Student: The target is the sigma subunit of an AP complex from Amniota: MIKAILIFNNHGKPRVSKFYQPYSEDTRQQIIRETFHLVSKRDENVCNFLGGLLIGGSDNKLIYRHYATLYFVFCVDSSESELAILDLMQVFVETLDKCFENVCELDLISHVDKVHNILAEMVMGGMVLETNMNEIVTQIDAQNKLEKSEAGLAGAPAHRDAYIFSN

The starting design is an 80-residue minibinder: PSEYERIFARLLKEYPNLVRLLKRNVGELLANGFEVLKAEEREEDGRKVIEVVFLTDDEIITAVVSVDGKMRVTVEKLPV

Co-folded model of the target and the binder:
Amino acid sequence: MIKAILIFNNHGKPRVSKFYQPYSEDTRQQIIRETFHLVSKRDENVCNFLGGLLIGGSDNKLIYRHYATLYFVFCVDSSESELAILDLMQVFVETLDKCFENVCELDLISHVDKVHNILAEMVMGGMVLETNMNEIVTQIDAQNKLEKSEAGLAGAPAHRDAYIFSN
Amino acid sequence: PSEYERIFARLLKEYPNLVRLLKRNVGELLANGFEVLKAEEREEDGRKVIEVVFLTDDEIITAVVSVDGKMRVTVEKLPV
Repeated sequence: MIKAILIFNNHGKPRVSKFYQPYSEDTRQQIIRETFHLVSKRDENVCNFLGGLLIGGSDNKLIYRHYATLYFVFCVDSSESELAILDLMQVFVETLDKCFENVCELDLISHVDKVHNILAEMVMGGMVLETNMNEIVTQIDAQNKLEKSEAGLAGAPAHRDAYIFSN
Repeated sequence: PSEYERIFARLLKEYPNLVRLLKRNVGELLANGFEVLKAEEREEDGRKVIEVVFLTDDEIITAVVSVDGKMRVTVEKLPV
């Protein structure tokens, strides 16, 4: 089962955190700190996984990649295949890139709800639901079109208005 | 996360154009990661502004965005 999915920047700031176990807030913060500590210390030439870890009080493993300035980390139990999780992580990253057009850290902060919607199409209760990127993107695109239509209806500023804090 | 990280996230949701303005004006300065030291909505000379202060590896970046979309940016180098 997948226990958590985390995205950090190079400063160790979590930009996305999703937990699939009922951890206390203190435990969640401990997992976030410990996970960054472990992955940020490793050379780029070391393998993309760490096993035999007592993260969250259980024997778990971390499967991670460093994409430009962001660390993508999946915390999973021993039942999950490392290669299968790396493939899933690649689908997740490519889906983000398609949805945000050159995704950056600011996009993750401003649109964390969309990131969680993408994760909800892929993973439920720590179990993998969908690995087909085309299906995931189709569902997210339908959601984006609905939100764009509602924003236009919900009182976007008039075209004559130079107000640019909204729209 | 600090309280200012949460306030910044709320301001980005509240003002959808803010992310676009930040990417355009300070995107390169923030490209290697940042922390948010301050984020607030305030008045300056009777006008609403949004102030955000970022910490990068060696710089403090202050961005003040006015309602008309103009952004004032200051950069302060930190001593090593």

How does it sit?

Tutor: The structures and binding changes here all come from prediction, not measurement. The binder's Phe8, Leu12, Val19 and Phe34 gather around the target's helical Leu106, Ile109 and Ser110. Its Tyr15, Asn17, Ile50 and Val65 meet the target's Phe165, in a loop. Salt bridges join binder Glu5, Lys13, Lys23 and Glu35 to target Arg15, Asp113, Asp107 and Lys13, respectively. This design is the baseline until a trial improves on it.

Student: Is E5Y/V19Y, one substitution in each binder helix, expected to enhance or reduce affinity?

Tutor: It is expected to reduce it greatly. The binder's Glu5 pairs with target Arg15, and its Val19 rests on target Leu106 and Ser110. The tyrosines remove a charge and add bulk, but the variant has no reliable placement to show which matters.

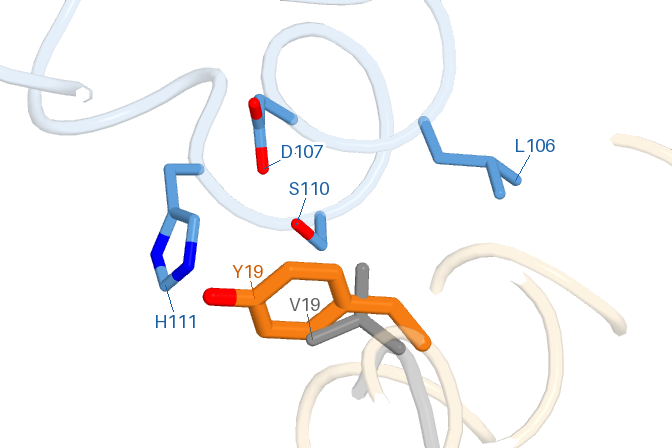
V19Y beside target Leu106, Asp107, Ser110 and His111, with the old side chain gray, the new one orange and target residues blue. In every panel, a dashed line is a polar contact in that particular model; only those that persist from model to model count as bonds in the text.

Student: Is predicted binding enhanced by L21V/T56L, in the second helix and a loop?

Tutor: No, it is sharply diminished, and the pose becomes uncertain. The binder's Leu21 has no lasting contact and its Thr56 only grazes target His11, so the contacts don't explain the loss.

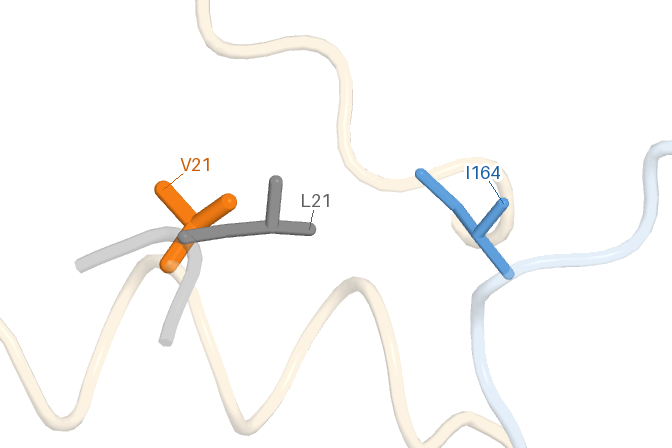
L21V near target Ile164.

Student: Does L12Y/N17L, one in each helix, weaken or strengthen the modelled grip?

Tutor: It weakens it severely, leaving no dependable pose. Binder Leu12 lies against target Ile109 and Ser110, where tyrosine may be too large. Binder Asn17 touches target Phe165, and leucine gives up its polar amide. Either could be responsible.

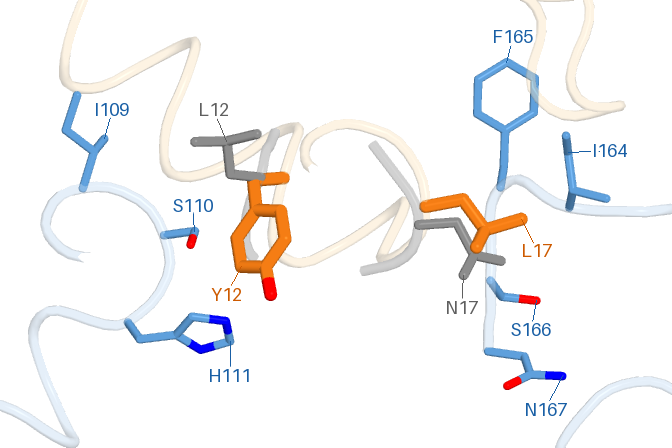
L12Y/N17L with target Ile109, Ser110, Ile164 and Phe165.

Student: Should V26L/E28P, both in the second helix, raise or lower predicted affinity?

Tutor: It should raise it. Neither position keeps a contact with the target, before or after. A larger hydrophobic side chain and a rigid proline might adjust the binder's own shape, but that is an inference. Both substitutions enter the baseline.

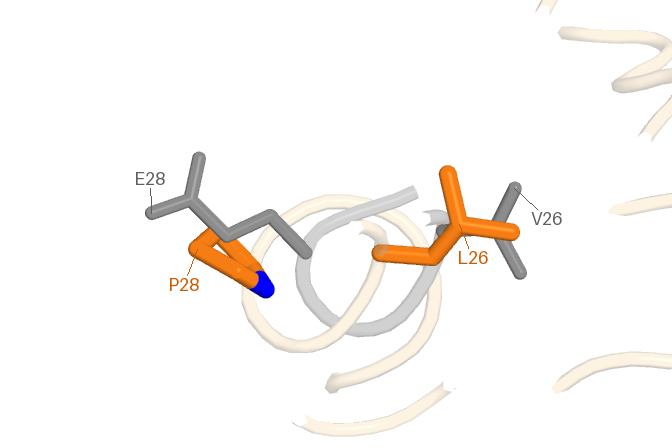
V26L/E28P, with no target residue close enough to draw.

Student: Does Y15W/E35H/V65H, in a loop and two strands, improve computed binding?

Tutor: No, it is much poorer. The binder's Tyr15 and Val65 touch target Phe165, while their replacements find no regular partner. Binder Glu35 hydrogen-bonds to target His11 and pairs with target Lys13, but His35, lacking the negative charge, lies against target Pro22 in a different pose. Disturbing two contact regions together may dislodge the binder.

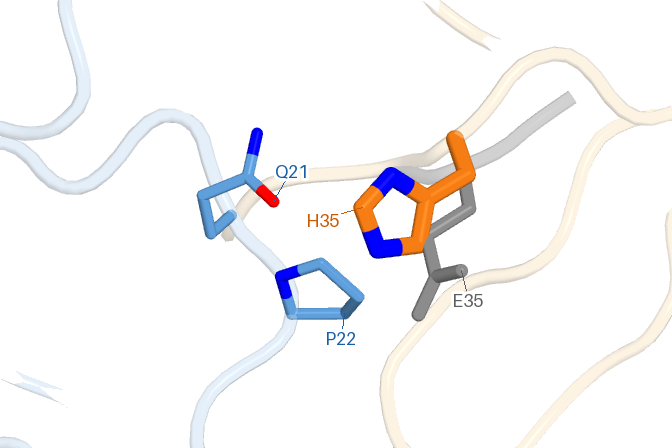
E35H with target Gln21 and Pro22.

Student: On the current baseline, does E5Y/V19Y loosen or tighten the predicted hold?

Tutor: It loosens it greatly. Binder Tyr5 trades the salt bridge for packing on target Arg15 and Ile109. Binder Tyr19 leaves target Leu106, hydrogen-bonds to Asp107 and touches Ser110 and His111. The pose shifts, however, and the binder's Glu35 loses target His11. New contacts in one place may come at a cost in another.

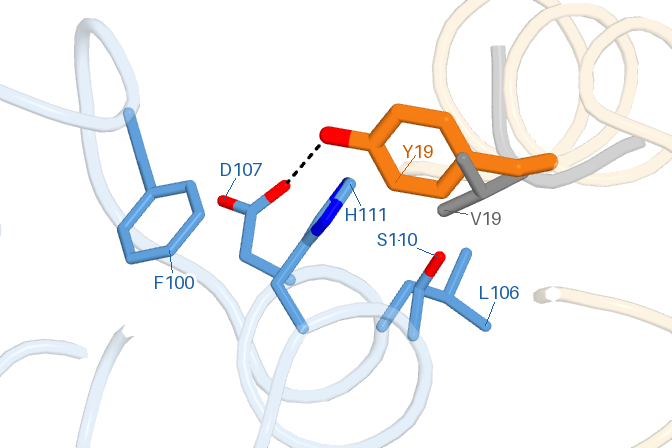
V19Y with target Leu106, Asp107, Ser110 and His111.

Student: Is L12N/K13R, in the first helix, expected to help or hurt affinity?

Tutor: It is expected to hurt badly. Binder Asn12 keeps target Ser110 and hydrogen-bonds to His111, but lacks leucine's hydrophobic contact with target Ile109. Binder Arg13, though still positive, drops the salt bridge to target Asp113. As the binder shifts, it also loses hydrogen bonds to target Thr69 and His11.

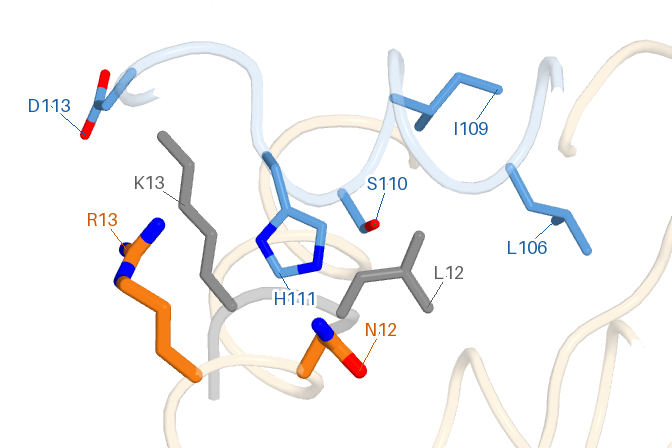
L12N/K13R with target Ile109, Ser110, His111 and Asp113.

Student: Is modelled binding enhanced by K23D/A31E/E35Q, in the second helix and first strand?

Tutor: No, it falls steeply, with no trustworthy pose. Binder Lys23 pairs with target Asp107, which aspartate would likely repel. Binder Ala31 makes a backbone hydrogen bond to target Thr69, where glutamate adds bulk and charge. Binder Gln35 lacks the charge to pair with target Lys13. Their shares can't be separated.

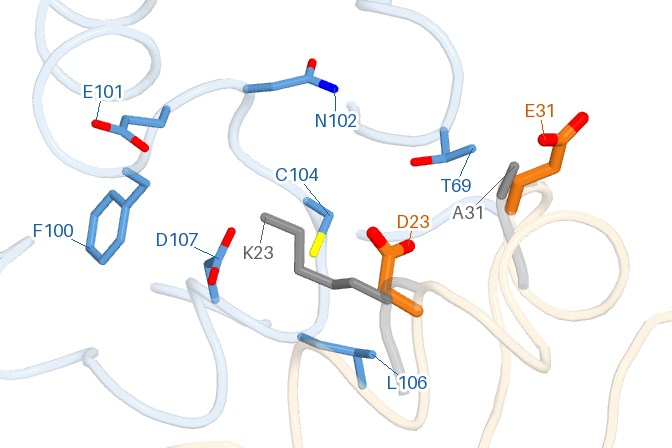
K23D/A31E with target Thr69, Cys104 and Asp107.

Student: Does N17I/F34N, in the second helix and a loop, weaken or strengthen the predicted grip?

Tutor: It weakens it drastically, and no clear pose emerges. In the baseline, binder Asn17 hydrogen-bonds to the backbone of target Phe165, which isoleucine's side chain cannot do. Binder Phe34 covers target Glu105, Leu106 and Ile109 while making backbone hydrogen bonds with target Asn9 and Arg15. A small polar asparagine probably covers that largely hydrophobic patch poorly.

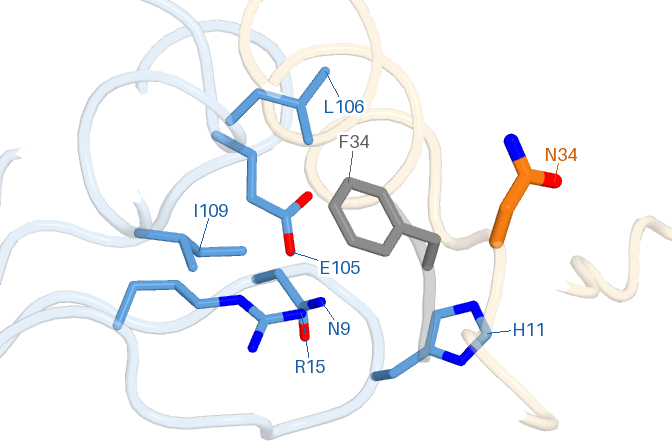
F34N with target Asn9, Arg15, Glu105, Leu106 and Ile109.

Student: Is L12F/I50W, in the first helix and second strand, expected to enhance or reduce affinity?

Tutor: A large reduction is expected, and the placement is unresolved. Binder Leu12 meets target Ile109 and Ser110, and binder Ile50 meets target Phe165. Both replacements are hydrophobic but bigger, so crowding is a plausible cause.

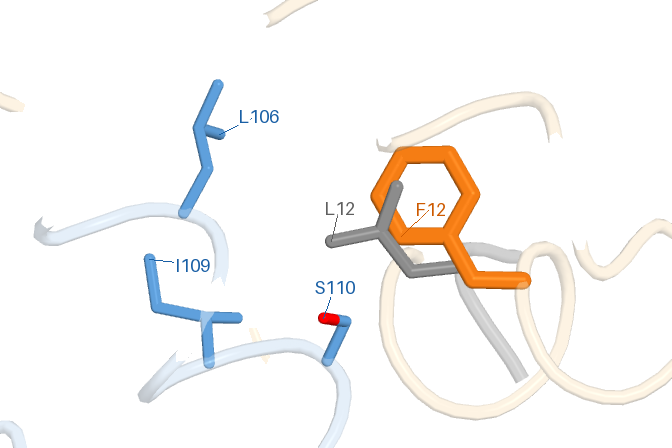
L12F with target Leu106, Ile109 and Ser110.

Student: Does E5Y/V19Y/L22F, which adds a second-helix substitution to the tyrosine pair, enhance computed binding?

Tutor: Yes, it does, and all three are carried forward. Binder Tyr5 again lies on target Arg15 and Ile109, and binder Tyr19 hydrogen-bonds to target Asp107. This time the shifted pose preserves the contact with target His11, and binder Asn17 gains target Ile164 and the Tyr163 backbone.

Only L22F separates this from the previous tyrosine variant, so it makes the difference in this setting. Yet binder Phe22 merely brushes target Leu106, where Leu22 packs. It may work by reseating the binder so that the tyrosines fit.

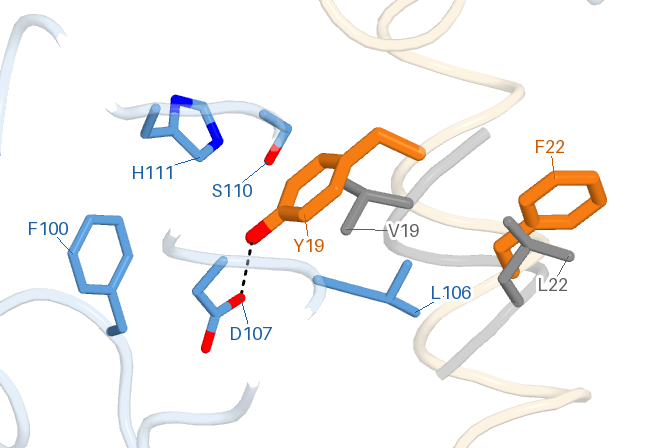
V19Y/L22F with target Leu106, Asp107, Ser110 and His111.

Student: Does S2D/Y4D, at the binder's N-terminus, loosen or tighten the modelled hold?

Tutor: It tightens it, and both substitutions join the baseline. Neither the old nor the new residues make sustained contact with the target. Negative charges often stabilize the start of a helix, which may help here, but the contacts offer no explanation.

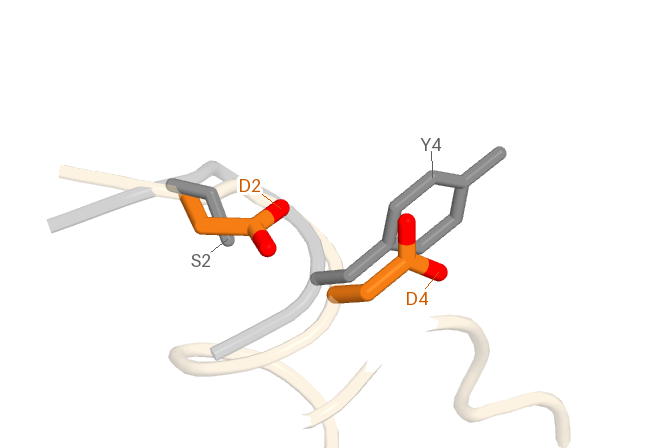
S2D/Y4D, with no target residue within drawing range.

Student: Should L21Q/S66V, in the second helix and third strand, raise or lower predicted affinity?

Tutor: Neither, it stays about level, so the baseline stands. Binder Leu21 and Ser66 only skim target Ile164. Afterwards, binder Gln21 skims target Phe165 and binder Val66 is out of contact. A shift costs some packing on those two target residues, apparently with little consequence.

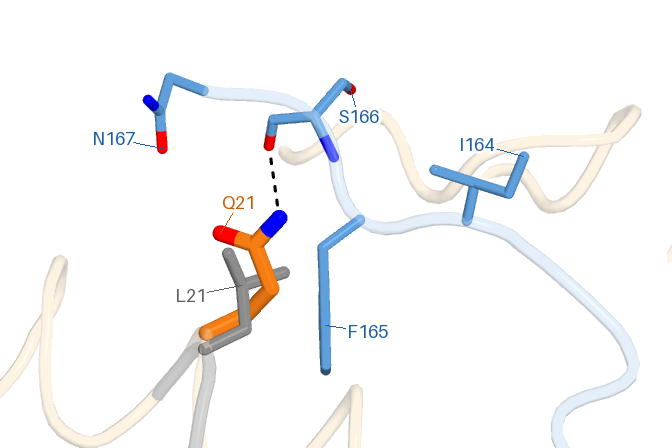
L21Q with target Ile164 and Phe165.

Student: Is predicted binding enhanced by Y15H/Y19R/G33S, in the second helix and the loops flanking it?

Tutor: No, it is greatly diminished, without a credible pose. Histidine offers less hydrophobic surface than binder Tyr15 lays on target Ile164 and Phe165. Arginine removes the ring of binder Tyr19 from target Asp107, Ser110 and His111. Binder Gly33 lightly touches target Asn9, His11, Thr69 and Glu105, where even serine might not fit. Any of these could contribute.

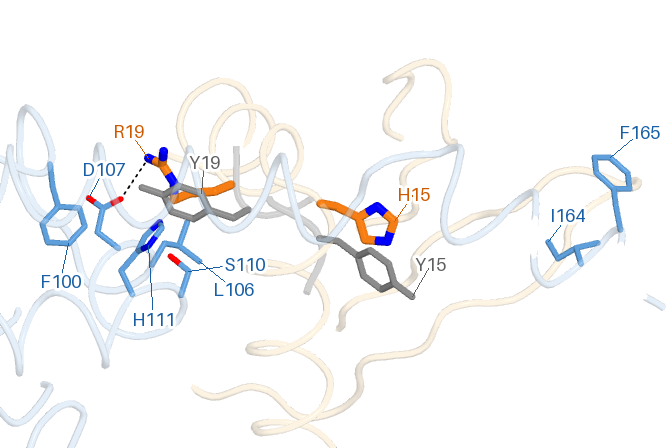
Y19R/Y15H with target Asp107, Ser110, His111, Ile164 and Phe165.

Student: Does E14K/L21Q, one in each helix, weaken or strengthen the computed grip?

Tutor: It weakens it. Binder position 14 has no stable contact with either charge, and binder Gln21 loses leucine's faint touch on target Ile164. The pose moves, taking binder Asn17 off target Tyr163 and Ile164, and binder Val65 off Ile164. Since L21Q is tolerated alongside S66V, the charge reversal is suspect, though it isn't tested alone.

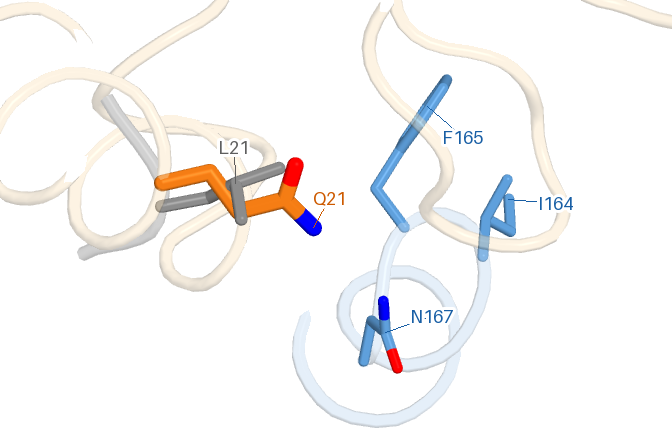
L21Q with target Ile164, Phe165 and Asn167.

Student: Is Y5E/Y19R, at the two introduced tyrosines, expected to enhance or reduce affinity?

Tutor: It is expected to reduce it heavily. Binder Glu5 regains the salt bridge with target Arg15, and binder Arg19 forms one with target Asp107. But the ring contacts with target Ile109 and His111 go, and binder Lys23 stops packing on Asp107. Broad aromatic contact seems worth more here than two extra charge pairs.

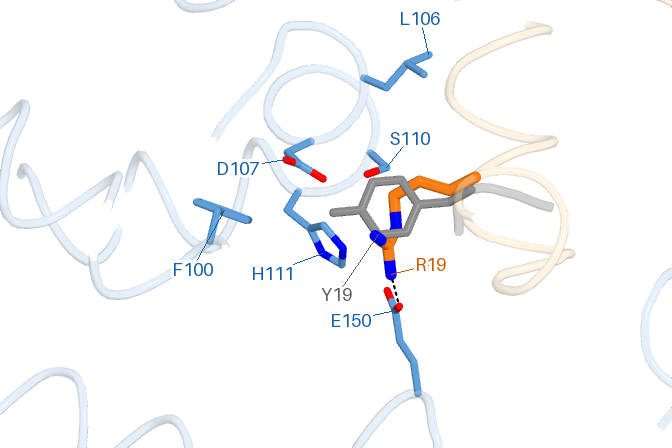
Y19R with target Asp107, Ser110 and His111.

Student: Does S66V/V67I, at the end of the third strand, improve modelled binding?

Tutor: No, it is essentially unaltered, and neither is kept. Binder Val67 shares a backbone hydrogen bond with target Ile164 and touches Phe165. In the shifted pose, binder Val66 and Ile67 have no persistent contacts, and binder Tyr15 and Asn17 lose some nearby. This edge of the interface appears to have some play.

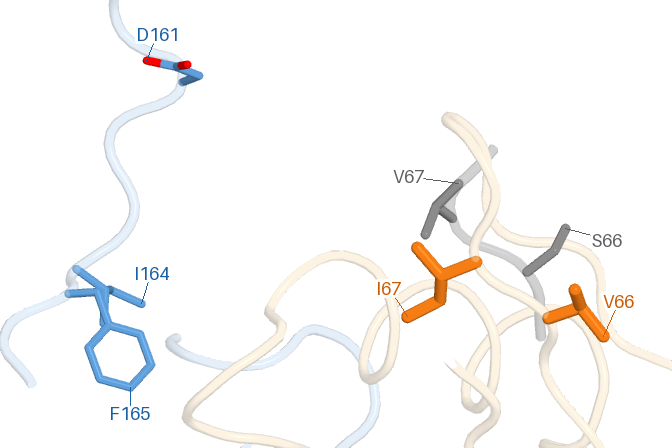
V67I/S66V with target Asp161, Ile164 and Phe165.

Student: Does K23Y/F34M/E35D, in the second helix, following loop and first strand, loosen or tighten the predicted hold?

Tutor: It loosens it greatly, leaving the pose in doubt. Tyrosine cannot reproduce binder Lys23's salt bridge with target Asp107. Methionine replaces binder Phe34's flat ring on target Leu106 and Ile109 with a flexible chain. Aspartate keeps binder Glu35's charge but may fall short of target His11 and Lys13. No single cause is isolated.

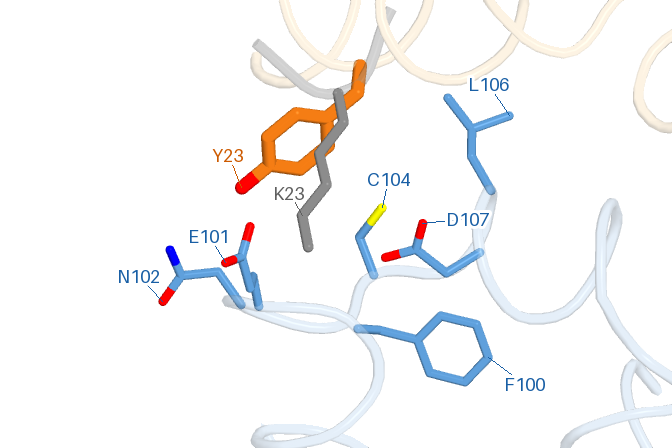
K23Y with target Glu101, Cys104 and Asp107.

Student: Which design comes out best overall?

Tutor: The one carrying S2D/Y4D/E5Y/V19Y/L22F/V26L/E28P, with a confidently modelled interface and far better predicted binding than the start: PDEDYRIFARLLKEYPNLYRLFKRNLGPLLANGFEVLKAEEREEDGRKVIEVVFLTDDEIITAVVSVDGKMRVTVEKLPV

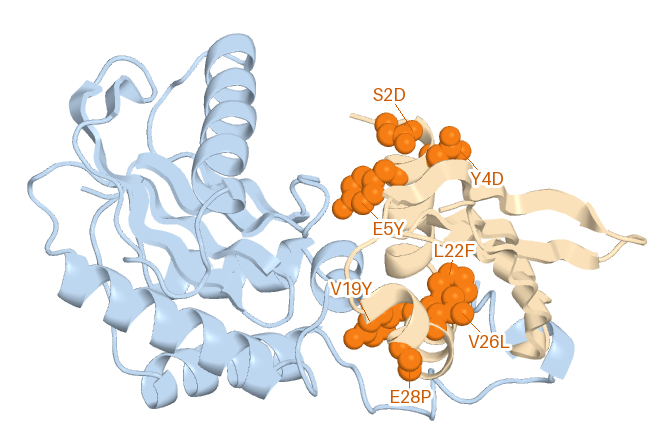
The final complex, with the target pale blue, the binder pale orange and side chains that differ from the start as orange spheres.

Student: What does this target want from a binder?

Tutor: The predictions favor hydrophobic cover for target Leu106, Ile109 and Ser110, supplied by binder Phe8, Leu12 and Phe34. They favor tyrosines at binder positions 5 and 19, reaching target Arg15 and Asp107, but only when Phe22 accompanies them.

Around that center, they favor positive side chains at binder positions 13 and 23, specifically lysines, facing target Asp113 and Asp107, and binder Glu35 facing target His11 and Lys13. At target Tyr163 to Phe165, they favor binder Asn17 for hydrogen bonding, with Tyr15, Ile50 and Val65 for packing. The pairs Leu26/Pro28 and Asp2/Asp4 on the binder also help without direct contact.

They disfavor variants that enlarge binder Leu12 or make it polar, replace Phe34, Lys23 or Glu35, or swap the interface tyrosines for charged residues. Those substitutions all come in groups, so the predicted warning is firmer for each combination than for any one position.